Designing a nanobody against a bacterial peptidyl-prolyl cis-trans isomerase

Our target is a peptidyl-prolyl cis-trans isomerase from Pseudomonadota, a kind of enzyme that speeds rotation about the peptide bond preceding proline. The site we are looking at is a pocket lined with aromatic side chains and bordered by loops, some carrying charges and one rich in glycine and alanine.

Here is the target sequence: MKNWICVAATSLLALGSAHAAAETTASGLVYEAITVGTGDQPTPTDTVRVHYRGWLPETGKEFDSSIARGQPAEFPLNRVIPCWTEGVQKMKVGGKAKLVCPPSIAYGSRGAGGAIPPNATLHFEVELLGVKGK

And here is the starting binder, a nanobody of 118 residues: QVQLQESGGGLVQAGGSLRLSCTTSGFTGNFLGASWFRQAPGEEREFVGRILSKDGSTRYADSVKGRFTISRDNAKNTFYLQMNSLKTEDTAVYYCAALVGPVREEYWGQGTQVTVSS

Computed backbone of the complex, before any changes:
Amino acid sequence: MKNWICVAATSLLALGSAHAAAETTASGLVYEAITVGTGDQPTPTDTVRVHYRGWLPETGKEFDSSIARGQPAEFPLNRVIPCWTEGVQKMKVGGKAKLVCPPSIAYGSRGAGGAIPPNATLHFEVELLGVKGK
Amino acid sequence: QVQLQESGGGLVQAGGSLRLSCTTSGFTGNFLGASWFRQAPGEEREFVGRILSKDGSTRYADSVKGRFTISRDNAKNTFYLQMNSLKTEDTAVYYCAALVGPVREEYWGQGTQVTVSS
């Protein structure tokens, strides 16, 4: 799987269409801000409210989406895969980011309940809508 | 908090049928998938089957294939295990498990006993 700097897209409807270059952290997370938020920045013990979608890059198949359901989701950051714990903390409320999660910071060689195959790299697009209690 | 609760267990004669339910509550996302496992006394927990939320596809252990069916009712936040043609070796505690979004570990129910008499 190639690491890619996302090509800037012409956006007609999005607030702020500037794309930062993708950053690879020490954990192997590839983080790319799509929209930089101006609100609260979450901590590892916060519960965040998000819209998100996740897909498998090899097939392009979406395995999850809160956007398709039209309802935001809430997750405690200390209960999610390490990729999310690290990546969502880089965001501020109002922001949108792409996360590429290699298996070592996702579900590893075990996978997850047949929904996520062993050794899968996961892609997410996350919009941080709020931090619970803030 | 996310909770899973199994129900519908009991005593049934071999050759009979039983339907287990797993009711979910306390979450704001959707399950990526839901699974059934079982454990007989003194044995390791055994995979029974799973259903994927995105496309409804299922996979079953060979020991139950053709006899057990998993289904889901989103309106009731419930998924089911229909068990037909039951055998005494199906006797076990049955557990449901589900993964929600990017959560690191599956949530588990507390189990329901199924006993198949000859």

Every structure and every effect I describe comes from computing and comparing predicted interfaces, and none is measured. Each mutant is made from the best design so far, which I call the working design, and is judged against it. Numbering runs sequentially along each chain and follows no antibody scheme. Both chains have a Tyr107, so I will always say whose I mean.

1. We begin with V103Y and R104I, in the binder's CDR3 loop. This mutant may well bind the target as tightly as the working design, according to the prediction. Tyr103 keeps the valine's contact with target Phe75 and reaches Pro76 and Arg79 too. Ile104 retains the backbone hydrogen bond to target Arg79, but trades a hydrogen bond to Val80 for packing against Val80, Ile81 and Pro82. The extra packing brings no evident advantage, and we keep the starting sequence.

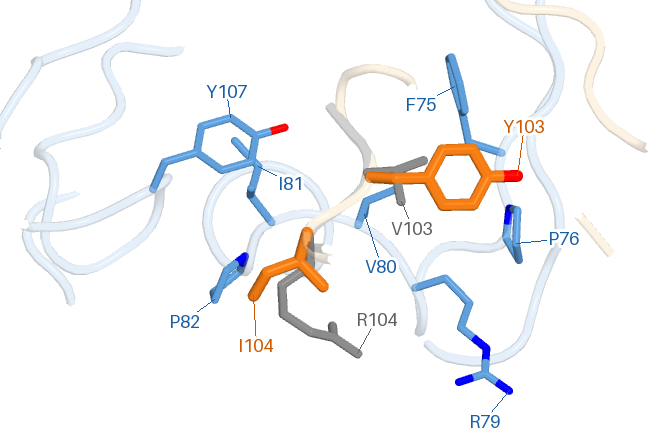
R104I and V103Y, with old side chains in gray, new ones in orange, and target residues including Phe75, Arg79 and Val80 in blue. In every panel, a dashed line is a polar contact in that particular model; a bond that most other predictions lack is treated as absent in the text.

2. Next come R50Q in CDR2 and Y107W in CDR3. When we examine binding to the target, the predicted result is a loss relative to the working design. Gln50, like the arginine, only grazes target Gly113 and Gly114, and Trp107 lies against target Arg79 as the binder's tyrosine does. Binder Arg104 now sits near Arg79, so repulsion may contribute, though I cannot assign the loss to either substitution.

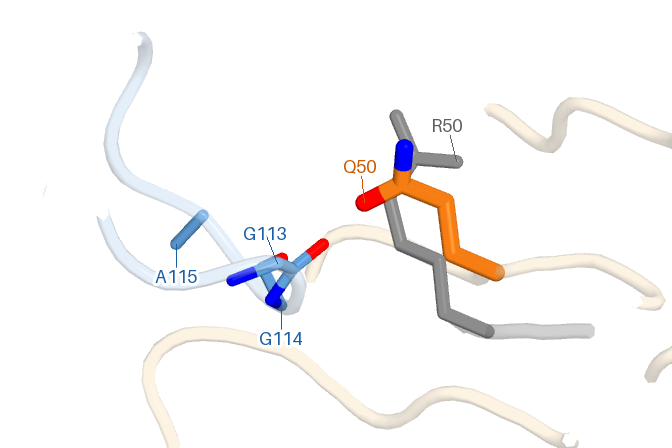
R50Q beside target Gly113, Gly114 and Ala115.

3. Now take N30F, in CDR1, with Y107E. My guess, from the prediction, is that the pair weakens binding. Phe30 keeps the asparagine's contact with target Arg69 and adds Gln71, while Glu107 turns packing against target Arg79 into a salt bridge. Both look like reasonable interactions, so the contacts do not explain this result.

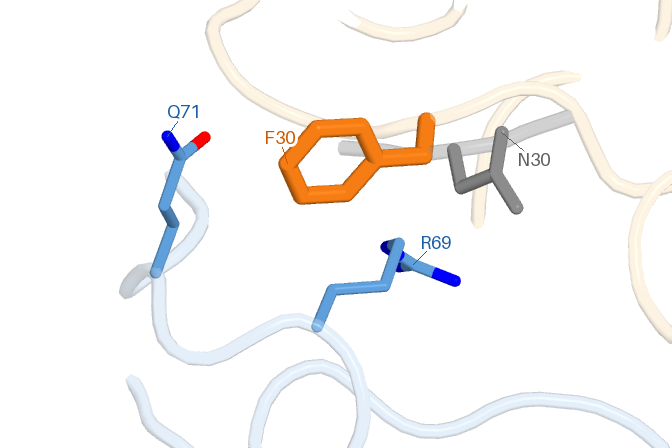
N30F beside target Arg69 and Gln71.

4. Taken alone, the L32Q mutant is predicted to bind the target less tightly than the working design. Leu32, in CDR1, rests against target Phe63, Asp64 and Ile116, and glutamine keeps only Asp64. Losing the hydrophobic partners probably costs more than is recovered by a new hydrogen bond from binder Arg50 to the backbone of target Gly114.

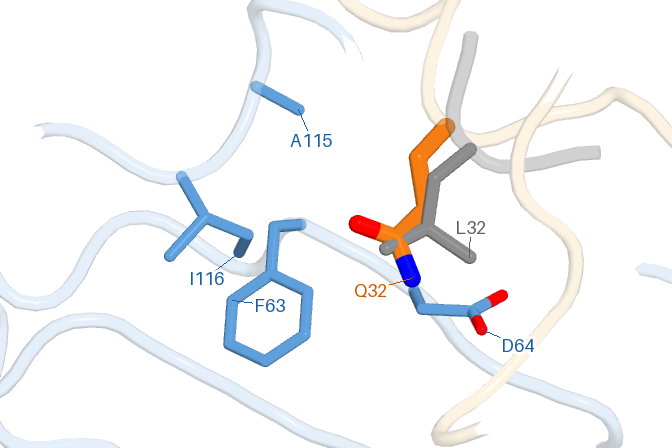
L32Q among target Phe63, Asp64, Ala115 and Ile116.

5. For G101N, in CDR3, we again ask about binding, and the computed answer is a large loss relative to the working design. The backbone of Gly101 hydrogen bonds to target Tyr107. With asparagine there, the binder cannot be placed reliably, so I have no new contacts to describe. A plausible reading is that the loop needs glycine's small size or backbone freedom at this point.

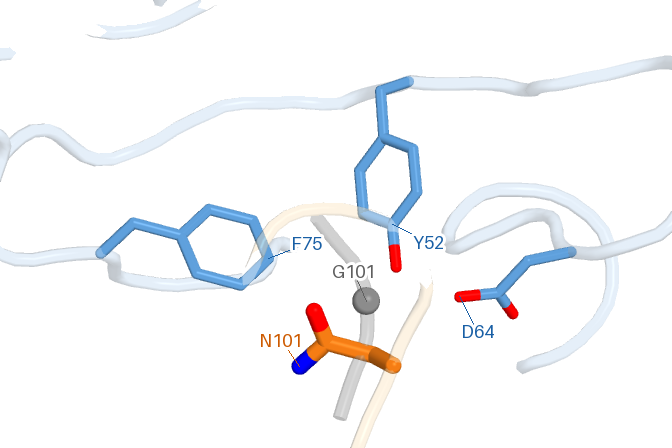
G101N with target Tyr52, Asp64 and Phe75.

6. We return to position 103 with V103E alone. My expectation from the modelling is that it strengthens binding. Glutamate preserves the valine's packing against target Phe75 and its backbone hydrogen bond to target Tyr107, and adds a salt bridge with target Arg79. The backbone of binder Arg104 also gains a hydrogen bond to target Arg110. An acidic side chain seems to suit this positively charged edge of the site, and V103E enters the working design.

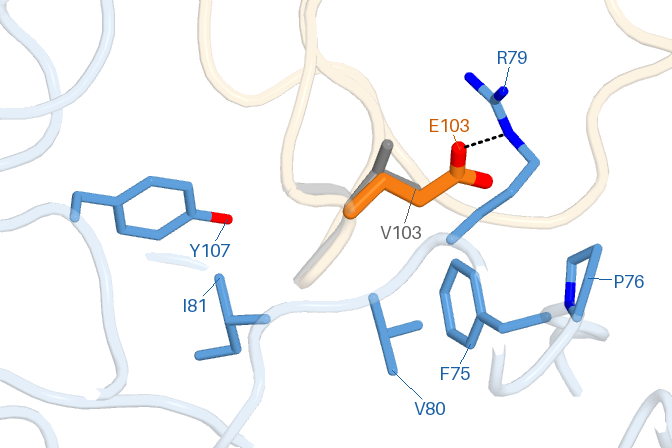
V103E with target residues including Phe75, Arg79 and Tyr107.

7. Here we pair L52W in CDR2 with P102M in CDR3. Taken together, they may well make binding far weaker than in the working design, the prediction says. Trp52 keeps target Ala115 and exchanges Gly114 for Phe63. Pro102 sits among target Tyr52, Phe75, Trp84 and Phe124; methionine loses the first two and picks up Phe63, keeping the backbone hydrogen bond to Ile81. I suspect a flexible chain fits this pocket less well than a compact ring, although the tryptophan may share the blame.

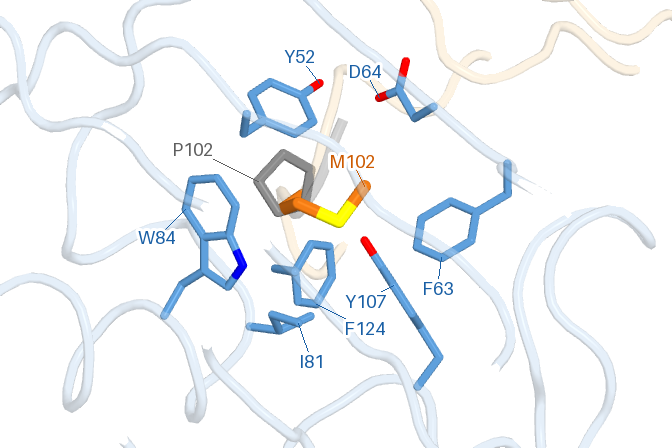
P102M among target residues including Tyr52, Phe63, Trp84 and Phe124.

8. Now L32Q appears with its neighbor G33V. Binding is again the question, and the predicted result is a gain over the working design. This time Gln32 holds both target Phe63 and Asp64, just as leucine does in the current background. Where Gly33 has no stable contact, valine meets target Gly113 and Ala115.

The binder also resettles around that target loop. Its Ser35 hydrogen bonds to the Gly113 backbone and its Phe47 and Arg50 lie against Gly114, while Arg50 gives up its bond to Gly113 and Leu52 loses its packing on the loop. Since L32Q alone is unfavorable in the starting background, Val33 is the likelier source of the gain, though it is never tested alone. Both substitutions are carried forward.

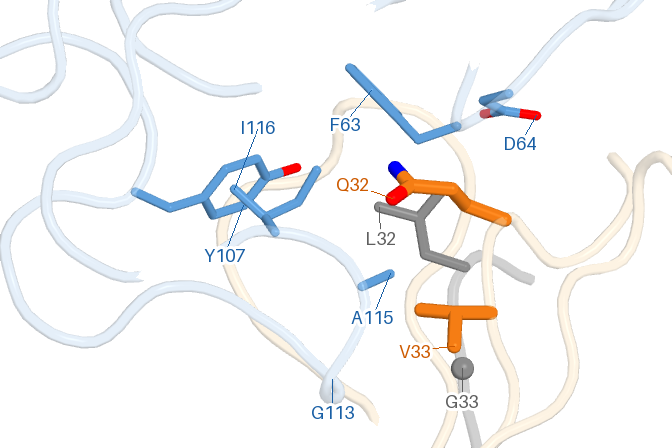
L32Q and G33V with target residues including Phe63, Asp64, Gly113 and Ala115.

9. Consider N30R with L52I. My guess, going by the computation, is that they weaken binding greatly. Arg30 presses against target Arg69, which the asparagine only brushes, and Ile52 firms up a faint contact with target Ala115. Elsewhere, binder Tyr107 gains contact with target Arg79, and binder Lys54 loses target Phe63. Putting two arginines together could be costly, but position 30 may simply dislike bulk, since the Phe30 mutant also falls behind.

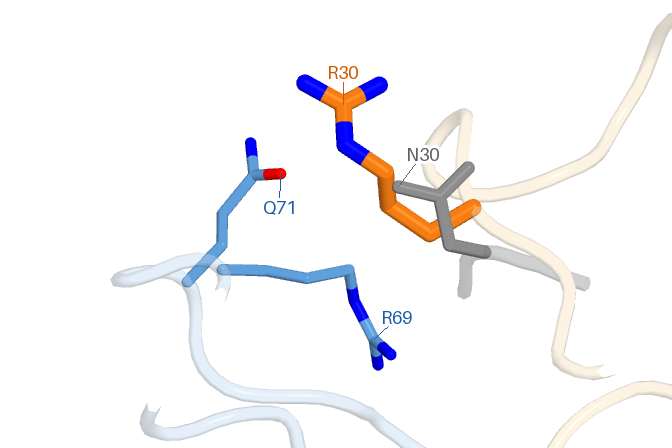
N30R next to target Arg69 and Gln71.

10. The next mutant combines G29N in CDR1 with K54V in CDR2. As modelled, it may well bind the target more tightly than the working design. Gly29 has no consistent partner, whereas Asn29 touches target Ala73 and hydrogen bonds to the backbone of Glu74. Val54 gives up the lysine's salt bridge with target Glu62 but lies along Glu62, Phe63 and now Asp64, and binder Asp55 forms a salt bridge with target Lys61. Either substitution could be responsible, and both join the working design.

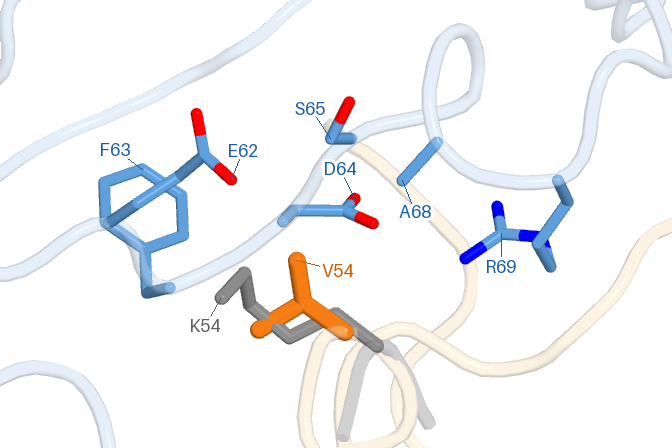
K54V alongside target residues including Glu62, Phe63 and Asp64.

11. With S57W in CDR2 and P102V, the comparison of predicted binding gives a loss relative to the working design. Trp57 leans on target Lys61, which serine hardly reaches. Val102 keeps target Phe75, Val80 and Trp84 and the backbone bond to Ile81, but exchanges Tyr52 for Phe124. Valine may be an imperfect stand-in for the proline ring, though its effect cannot be separated from the tryptophan's.

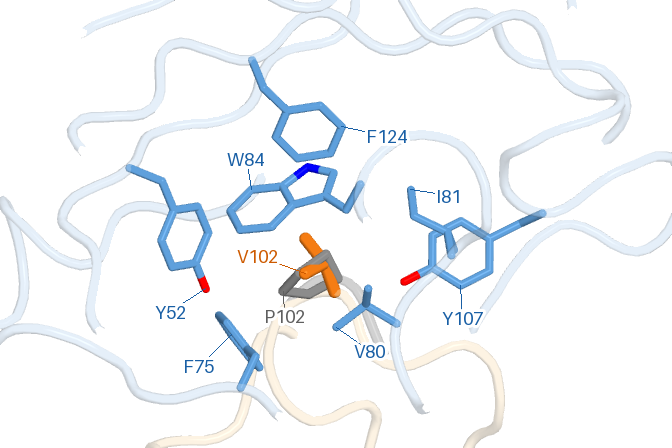
P102V among target residues including Tyr52, Phe75, Trp84 and Phe124.

12. What about F31Y in CDR1 with R104P? My expectation from the prediction is that binding stays about the same. Neither aromatic residue at 31 engages the target consistently. Arg104 hydrogen bonds to the backbone of target Asn78, Arg79 and Val80 and packs along Arg79 to Pro82; proline offers only packing on Val80 and a backbone bond to target Arg110. New hydrogen bonds from binder Ser57 and Gly101 to target Lys61 and Tyr107, respectively, may compensate. The working design stays as it is.

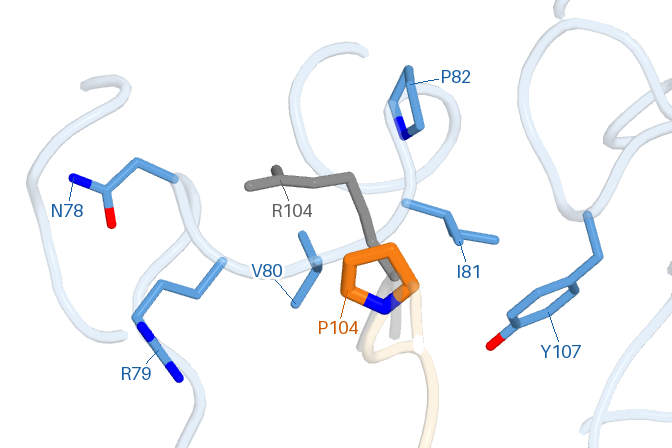
R104P beside the target stretch from Asn78 to Pro82.

13. E103R and E106R reverse two charges in CDR3. This mutant is expected to bind the target less tightly than the working design. Glu103 by now shows only its backbone bond to target Tyr107, without the earlier salt bridge. Arg103 keeps that bond and adds contacts with target Phe75 and Arg79, but both it and binder Arg104 put positive charge near Arg79. Meanwhile, Arg106 largely loses the glutamate's packing on target Ala112 and its hydrogen bond to the Gly113 backbone. Repulsion, the loosened loop contact, or both could account for the loss.

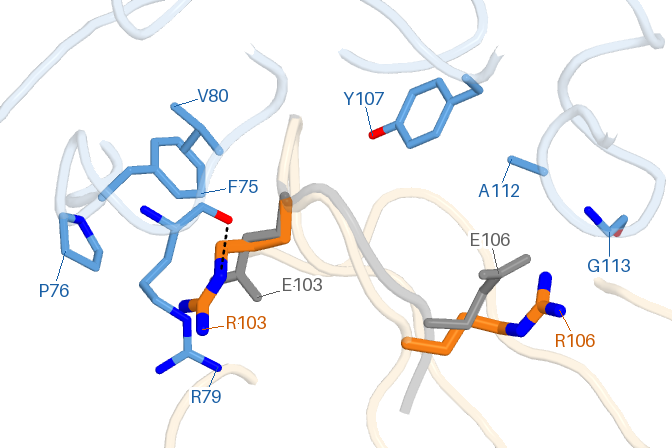
E103R and E106R with target residues including Phe75, Arg79, Ala112 and Gly113.

14. We examine binding for R50Y with V100I, and the computed result is parity with the working design. Tyr50 keeps the arginine's contact with target Gly114 and extends to Ala115, and binder Ser57 gains a hydrogen bond to target Lys61. Ile100, in CDR3, skims target Phe75 just as valine does. These positions appear to tolerate the change without profiting from it, and neither substitution is kept.

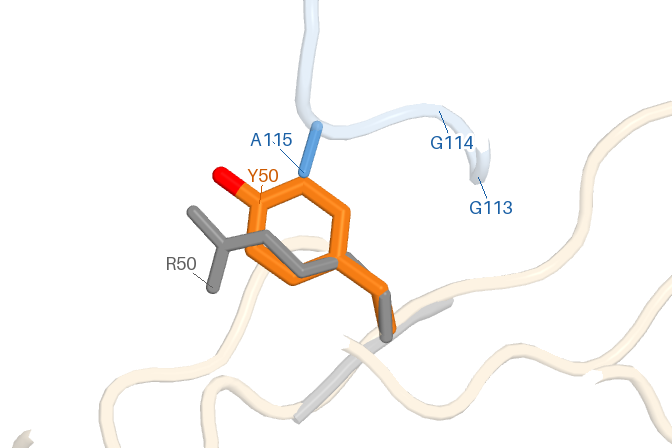
R50Y beside target Gly113, Gly114 and Ala115.

15. Now we have Q32K with P102F. My guess, based on the modelling, is that they weaken binding by a wide margin. Lys32 leaves target Phe63, forms a salt bridge with Asp64 and touches Ala115. Phe102 loses target Val80 but adds Phe63, Asp64 and Phe124. Yet binder Val33, Ser35 and Phe47 lose their respective contacts with target Ala115, Gly113 and Gly114. Perhaps the larger residues shift the binder, so that local gains come at the expense of its hold on that loop.

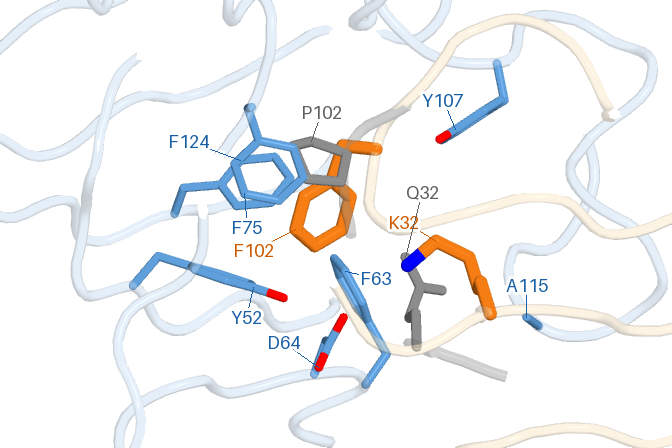
P102F and Q32K with target residues including Tyr52, Phe63, Asp64 and Ala115.

16. S57D and G101D introduce two aspartates. Taken together, they are predicted to leave the binder far less tightly bound than the working design. Asp57 turns a marginal contact with target Lys61 into a salt bridge. Where Gly101 only brushes the pocket, Asp101 packs against target Phe63 and Phe124 and makes hydrogen bonds with target Tyr52 and Tyr107, but it also sits close to target Asp64. Binder Gln32 loses target Phe63, and binder Val54 loses Asp64. Burying one carboxylate near another is probably costly, and since neutral asparagine also fares badly, crowding may be the common problem.

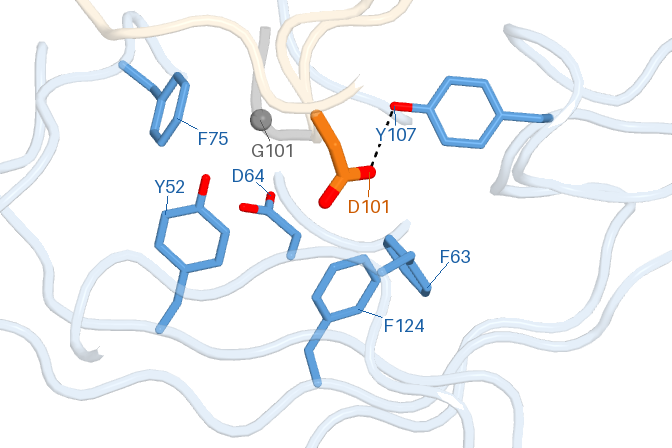
G101D among target residues including Tyr52, Phe63, Asp64 and Tyr107.

17. For S53G, in CDR2, the predicted binding comes out level with the working design. Ser53 makes only glancing contact with target Arg69, and glycine makes no lasting contact at all. There seems to be little to lose or gain here, and the serine stays.

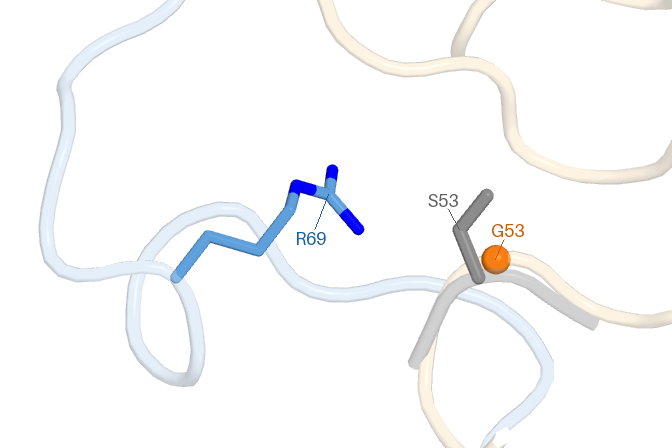
S53G near target Arg69.

The best design overall is therefore mutant 10, which carries G29N, L32Q, G33V, K54V and V103E. It is predicted to bind far better than the starting nanobody, and its interface is modelled with confidence.

Its sequence is: QVQLQESGGGLVQAGGSLRLSCTTSGFTNNFQVASWFRQAPGEEREFVGRILSVDGSTRYADSVKGRFTISRDNAKNTFYLQMNSLKTEDTAVYYCAALVGPEREEYWGQGTQVTVSS

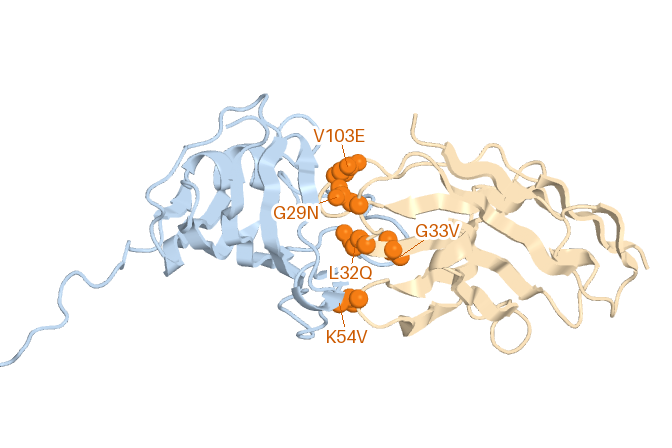
The whole final complex, with the target in pale blue, the binder in pale orange and the side chains that differ from the start as orange spheres.

So what does this target want from a binder? At the center, the predictions favor Gly101 followed by Pro102, whose compact ring sits against target Tyr52, Phe75, Val80 and Trp84 while its backbone bonds to Ile81. Nearby, binder Leu99 and the backbone of Glu103 engage target Tyr107. Glutamate is the favored side chain at 103, although its salt bridge does not persist. Binder Arg104 follows the target backbone from Asn78 to Val80, but mutants carrying isoleucine or proline there hold their own.

Around that center, the predictions favor close contact with the target's Ala112 to Ala115 loop, through a small hydrophobic residue at binder position 33, hydrogen bonds from Ser35 and Glu106, and packing from Phe47 and Arg50. They also favor a design in which binder Gln32 and Val54 cover target Phe63 and Asp64, acidic Asp55 pairs with target Lys61, and polar Asn29 reaches the backbone of target Glu74.

What they disfavor most clearly is replacing Gly101, at least with asparagine or aspartate. With less certainty, because the substitutions come in pairs, they argue against replacing Pro102, adding bulk at 30, or placing positive charges at 103 and 106. Several of those mutants gain local contacts and still fall behind, so judge each new contact by what happens to the rest of the predicted interface.